Biochemist: The target is CcmA, a cell shape determination protein from Bacillaceae: MLNKKKPQVDSVDTIIGADTVFEGKISSKTSLRVEGTLQGEVHLDGDLTVGTNGSVTHDVQARNVTLAGHISGNLTVSEKLHILSSGHFEGKARIGALVIEDGAVFDGESQMNKEKSPQKQSDETKEAQPKKQKA

The starting binder is a nanobody: QVQLQESGGGLVQPGGSLRLSCAASGSTSSIIIIGWYRQVPGKERELVATILSGGYTNFADSARGRFTISRGNAKNTVYLQMNNLKPEDTAVYYCWSLQKGRGVTSTWGQGTQVTVSS

Predicted complex (target, then binder):
Amino acid sequence: MLNKKKPQVDSVDTIIGADTVFEGKISSKTSLRVEGTLQGEVHLDGDLTVGTNGSVTHDVQARNVTLAGHISGNLTVSEKLHILSSGHFEGKARIGALVIEDGAVFDGESQMNKEKSPQKQSDETKEAQPKKQKA
Amino acid sequence: QVQLQESGGGLVQPGGSLRLSCAASGSTSSIIIIGWYRQVPGKERELVATILSGGYTNFADSARGRFTISRGNAKNTVYLQMNNLKPEDTAVYYCWSLQKGRGVTSTWGQGTQVTVSS
């Protein structure tokens, strides 16, 4: 019998390791952890965790996302996006609920999926665009 | 820190070509992805093309087949070759980089205008 008690998609079937660079599409009925560099598409029924040194660029769809690293592009999260203090999101997001910790960056537009109220935390999020340089 | 400087924008007729350049300076060895976004006023930024430090490329559907992305000999310069330009390609084009150090951070250039108009 399994000793680990998990509701459903808590197990992680696939890990992109810290020294790994991946270009392509990943589709899974379960969850993915990214500690390295992923360029392409991630389509999960389960959850995505992006570690502090991890990044995903282009397209992400997942149930829950825990972000300590970087996501750039289009993000669809059917339940909760949780951006930790080191996390950085740029782009467009459609999300069920949003939790942003102090220090996290959400730079872009978000659209809530449901009528439920989004949860807001201390929100020193920089919504401004890329840094501008002027002489 | 990474700094990005774009050049090569301008006015071009439909069907024409432009080559954008992005020169990276500073802590460039930490760059893991570099590429281009564009933004039409009043619209969201759109990813156009990226190139990994290992040379693999990716393109938005709107750019695939018409645009190419490459690195210069010194690998601190990235080029976006845009062919068969259309009015809908009119936008500000931003160089963008992702670098890895104590964490993952991004940097944006100042932007260069591309206008496709007869």

How does it sit?

Structural biologist: It lies mostly across the target's strands. Numbering each chain sequentially, rather than by an antibody scheme, CDR1 touches target T37, CDR2 covers V21, E23, Q39 and H58, and CDR3 reaches A18, N53, T57, H70, S72 and E90. Framework residues E44 and R45 form salt bridges with target K92 and D107. All structures and binding outcomes here are computed, with no experiment behind them. Each mutant is compared with the reference, the best design so far.

Biochemist: If the binder acquires V to A at position 104, which way does binding move?

Structural biologist: Sharply downward, the prediction says. V104 in CDR3 rests against target N53 and H70. Alanine probably leaves that space underfilled, and the mutant has no reliable placement.

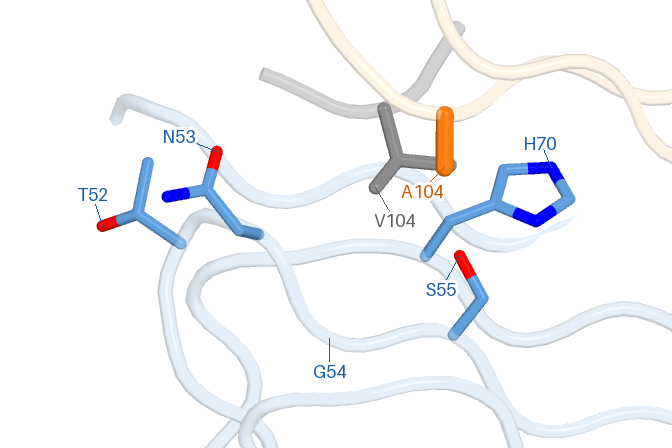
V104A near target N53 and H70, with the old side chain gray, the new one orange and target residues blue. Throughout, dashed lines are the polar contacts of just the one model drawn; some don't hold up in repeat predictions, and the text doesn't count them.

Biochemist: Does L to R at position 52 reduce binding?

Structural biologist: Yes, predicted binding falls greatly. This CDR2 leucine lies against target V21 and Q39. No convincing complex emerges with arginine, whose long, charged side chain may suit the greasy V21 poorly.

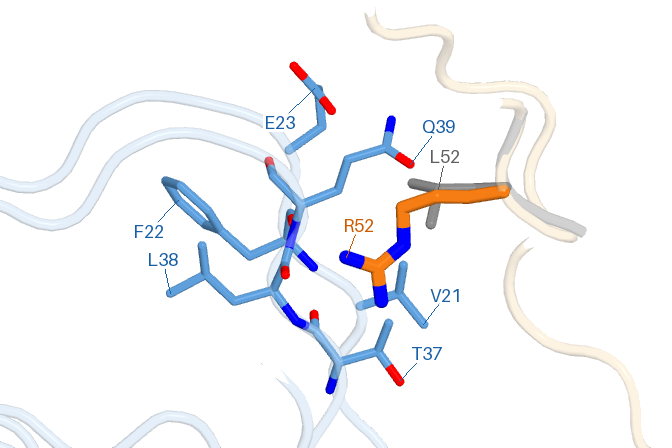
L52R laid onto the earlier design's pose, near target V21 and Q39.

Biochemist: What consequence does K to N at position 100 have?

Structural biologist: Modelled binding becomes much weaker. K100 in CDR3 hydrogen bonds to the backbone of target A18 and leans on N53. Asparagine may be too short to reach, though its pose is too uncertain to tell.

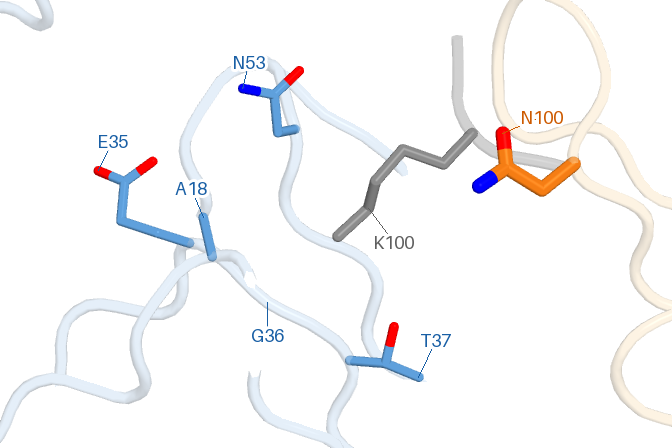
K100N near target A18 and N53.

Biochemist: Is weaker binding predicted with I to F at position 51 plus K to Y at 100?

Structural biologist: Yes, far weaker binding is predicted. I51 in CDR2 only grazes target Q39, while tyrosine removes the lysine amine that bonds to target A18. The mutant finds no dependable pose, and either substitution could be responsible.

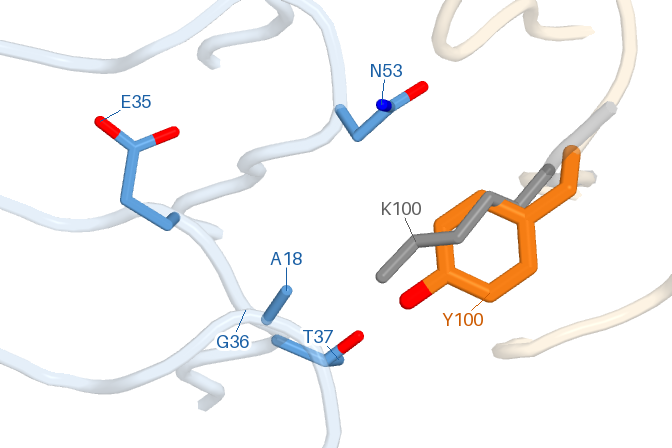
K100Y laid onto the earlier design's pose, near target A18 and N53.

Biochemist: With L to A at position 98 and S to I at 106, does the binder become less sticky?

Structural biologist: Yes, much less sticky in the prediction. Both CDR3 residues touch target H70, and S106 hydrogen bonds to H70 and E90. The pair removes nonpolar bulk and a hydroxyl together, so I cannot assign the loss of a trustworthy pose to either.

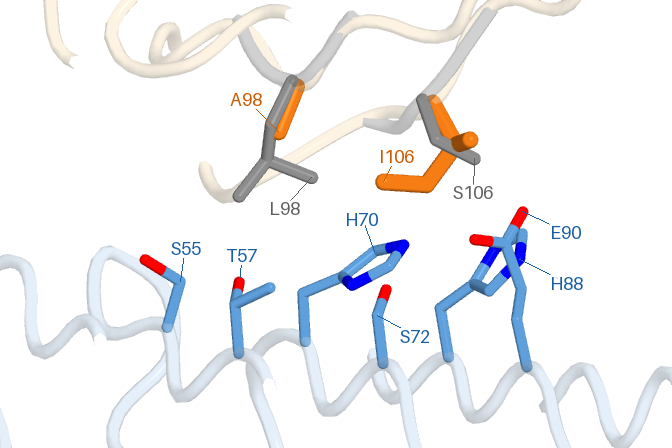
L98A and S106I laid onto the earlier design's pose, near target H70 and E90.

Biochemist: Compared with the reference, does I to W at position 32 improve binding?

Structural biologist: No, computed binding declines steeply. I32 in CDR1 sits against target T37. Tryptophan may be too bulky there, but there is no credible arrangement to inspect.

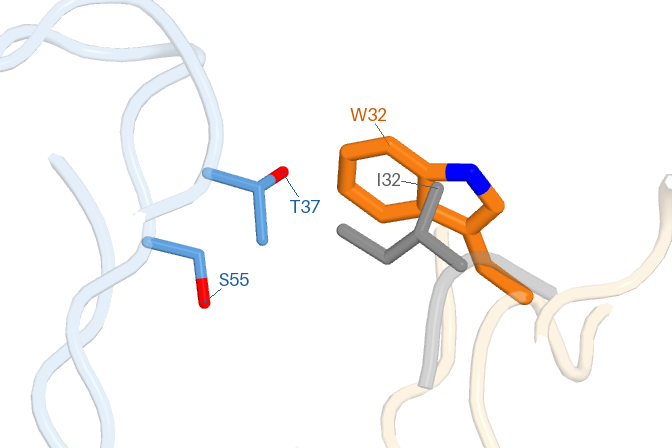
I32W near target T37 and S55.

Biochemist: Suppose the binder takes T to Q at position 57. Where does binding go?

Structural biologist: Far downward, most likely, with no well-defined complex. The binder's T57, in CDR2, merely brushes target E23 and Q39, so its contacts don't explain the drop.

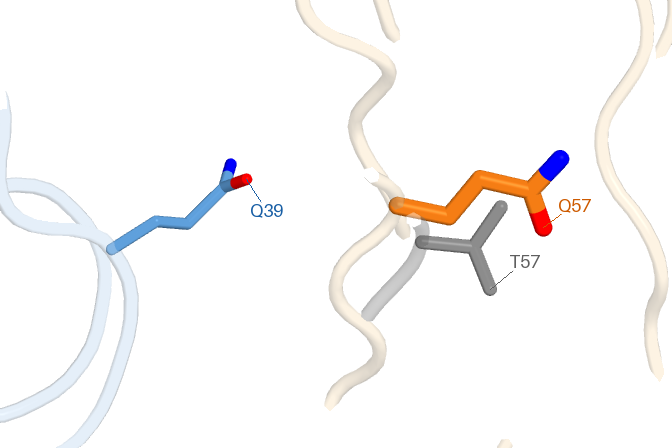
T57Q near target Q39.

Biochemist: Does V to I at position 104 reduce binding?

Structural biologist: No, it increases predicted binding. Isoleucine keeps valine's contacts with target N53 and H70, although binder S106 loses its hydrogen bond to H70. Given the alanine result, I infer that this spot rewards fuller nonpolar packing. The I104 mutant becomes the reference.

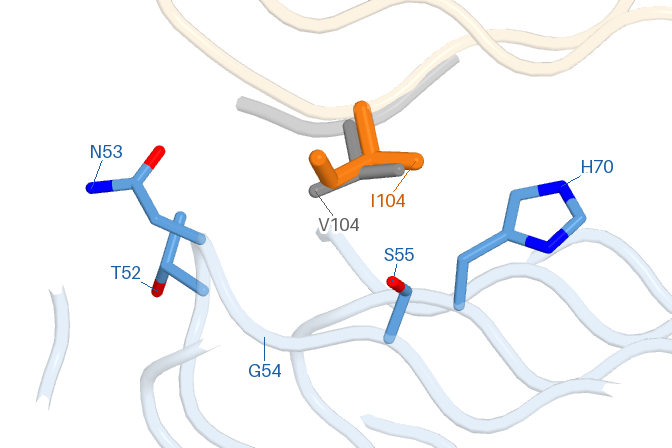
V104I near target N53 and H70.

Biochemist: What follows from L to T at position 52 together with N to H at 58?

Structural biologist: Binding is predicted to strengthen. Threonine gives up target V21 but keeps Q39. The binder's new histidine retains asparagine's hydrogen bond to target E23 and its contacts with Q39 and the target's own H58, while extending to G40 and E41. Binder R64 also gains a salt bridge with E41. The broader coverage may help, though this mutant cannot separate the substitutions. Both carry forward.

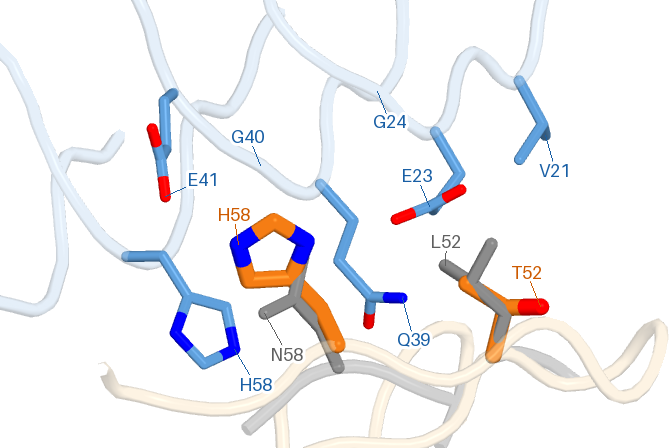
L52T and N58H near target V21, E23, Q39, G40, E41 and H58.

Biochemist: Should we expect T to F at position 52 with H to A at 58 to bind less well?

Structural biologist: Yes, much weaker binding is expected. Phenylalanine adds target V21 and T37 to the Q39 contact, but alanine touches only target H58, giving up the E23 hydrogen bond and the packing along Q39 to E41. Binder K100 also loses its bond to target A18. The losses seem to outweigh the gains, though either substitution may contribute.

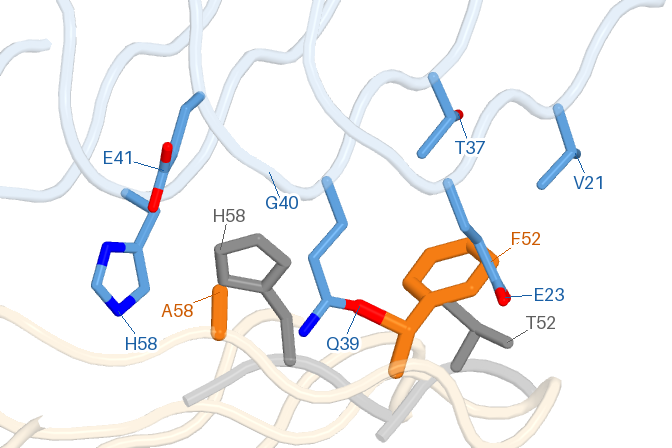
T52F and H58A near target V21, E23, T37, Q39 and H58.

Biochemist: Does Y to K at position 56 make the binder less sticky?

Structural biologist: No, it is modelled as stickier. Like tyrosine, this CDR2 lysine lies against target E23 and hydrogen bonds through its backbone to Q39. The unchanged contacts don't explain the gain. A positive charge near E23 plausibly helps, although no salt bridge appears. K56 joins the reference.

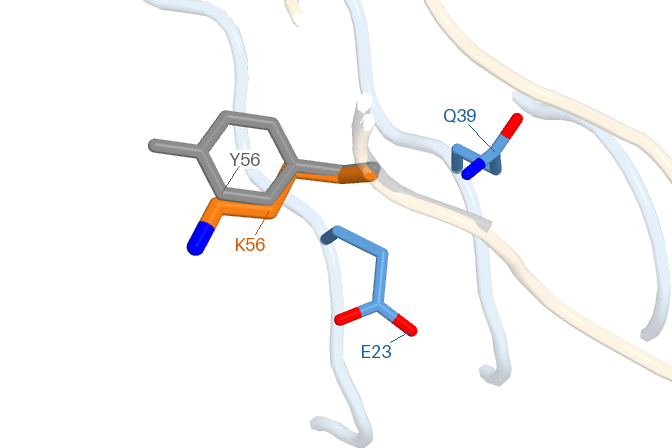
Y56K near target E23 and Q39.

Biochemist: Against that reference, does S to K at position 106 improve binding?

Structural biologist: No, predicted binding declines greatly. Serine hydrogen bonds to target E90. Lysine packs against H70 and E90 and forms salt bridges with E90 and D107, and binder K100 gains contact with target N53. However, binder W108 loses its hydrogen bond to E90, R45 loses its bond to the D107 backbone, and binder H58 stops packing against target E41. The long side chain apparently disturbs more than its charge repays.

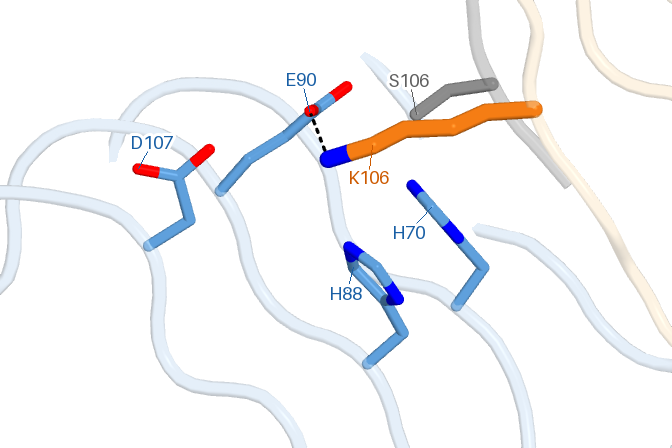
S106K near target H70, E90 and D107.

Biochemist: If the reference acquires T to Q at position 50, which way does binding move?

Structural biologist: A long way down, most likely. T50 in CDR2 hydrogen bonds to target Q39 and H58 and nestles against the latter. Glutamine is polar too, but perhaps too long for that geometry, and the mutant's placement is unresolved.

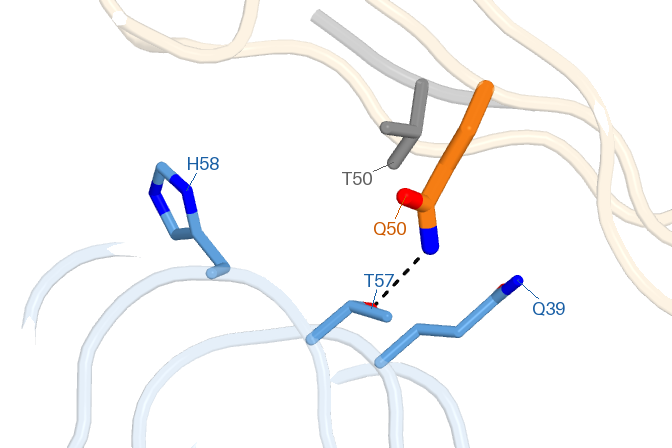
T50Q near target Q39, T57 and H58.

Biochemist: Does T to P at position 50 reduce binding?

Structural biologist: Yes, it greatly reduces computed binding. Proline touches target Q39, T57 and H58 but makes none of threonine's hydrogen bonds. Binder R45 also loses its bond to the target D107 backbone, and binder H58 its packing against Q39. Together with glutamine, this suggests the position needs both compactness and hydrogen bonding.

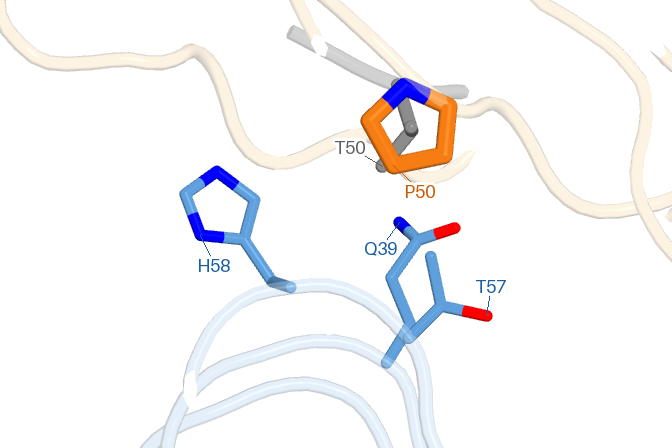
T50P near target Q39, T57 and H58.

Biochemist: What is the consequence of H to N at position 58 plus S to Y at 106?

Structural biologist: Predicted binding becomes far weaker. In the reference, binder H58 hydrogen bonds to target E23 and E41, and S106 to E90. The ring at 58 goes as a bulky one arrives at 106, and without a believable pose I cannot apportion the effect.

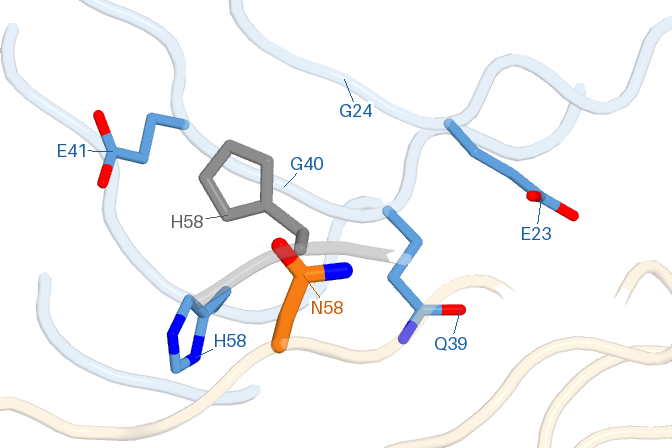
H58N from the double mutant, near target E23, Q39, E41 and H58.

Biochemist: Is weaker binding expected from H to N at position 58 alone?

Structural biologist: Yes, much weaker binding is predicted. Asparagine still bonds to target E23 and touches Q39 and H58, but loses the G40 and E41 contacts and the backbone hydrogen bond to target H58. This isolates histidine's value in the current reference, probably owed to a ring that spans both glutamates.

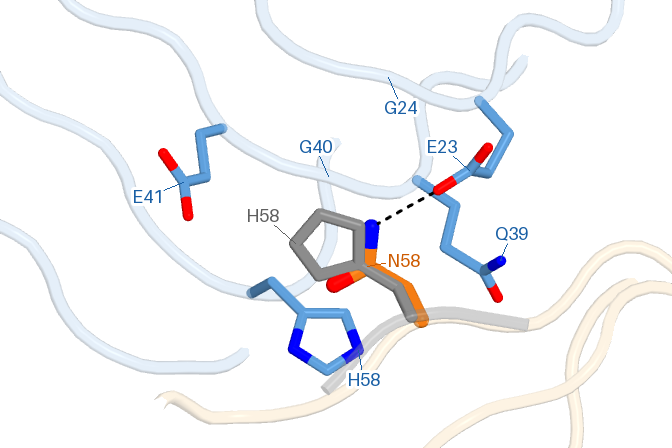
H58N near target E23, Q39, G40, E41 and H58.

Biochemist: With T to F at position 52 and H to N at 58, is the binder less sticky?

Structural biologist: Yes, far less sticky by prediction, and it settles into no clear pose. Threonine's contact with target Q39 and histidine's network around E23 and E41 are altered together. Asparagine alone is already costly, so we learn only that phenylalanine does not rescue it.

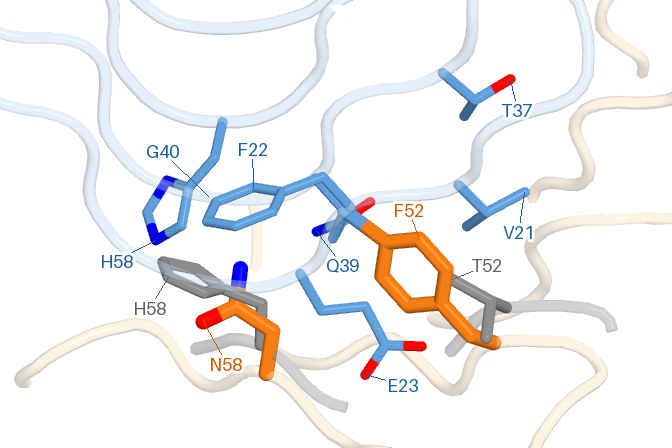
T52F and H58N near target V21, E23, Q39 and H58.

Biochemist: Which design is best overall?

Structural biologist: The one carrying L to T at position 52, Y to K at 56, N to H at 58 and V to I at 104. Its modelled interface is confident, and its predicted binding is far better than at the start.

Its sequence is: QVQLQESGGGLVQPGGSLRLSCAASGSTSSIIIIGWYRQVPGKERELVATITSGGKTHFADSARGRFTISRGNAKNTVYLQMNNLKPEDTAVYYCWSLQKGRGITSTWGQGTQVTVSS

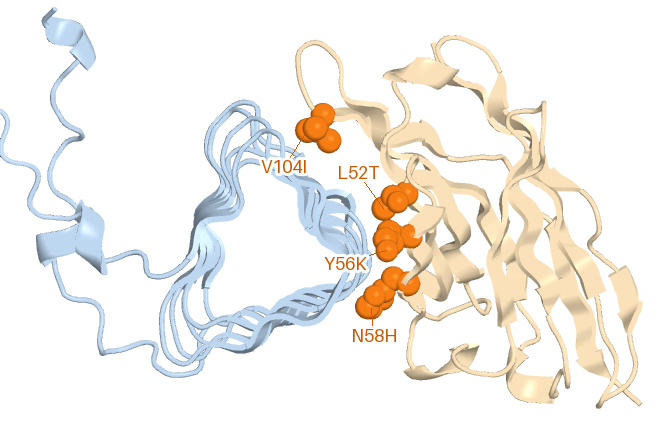
The final complex, with the target pale blue, the binder pale orange and side chains that differ from the start as orange spheres.

Biochemist: What does this target want from a binder?

Structural biologist: In CDR2, the predictions favor a compact hydrogen bonder, threonine, at 50 against target Q39 and H58, histidine at 58 spanning target E23 and E41, and lysine at 56 beside E23. Threonine fits at 52, though it is never assessed alone. In CDR3, they favor isoleucine at 104 against target N53 and H70, and a small serine at 106 bonding to E90.

The binder's W96 and W108 also hydrogen bond to target E90, L98 covers H70, and I33 touches T37. From the framework, R45 pairs with target D107, E44 meets K92 and E109, Y37 bonds to the G73 backbone, and L47 lies over T57, H58 and G73. None of these is substituted alone, so their individual worth is unknown. Binder D61 remains near the like-charged target E41.

The predictions argue for keeping binder I32, T57 and K100, although none is a main contact in the final model. They disfavor alanine at 104, asparagine at 58, arginine at 52, and glutamine or proline at 50. They also disfavor lysine at 106, where new salt bridges come at the expense of existing hydrogen bonds.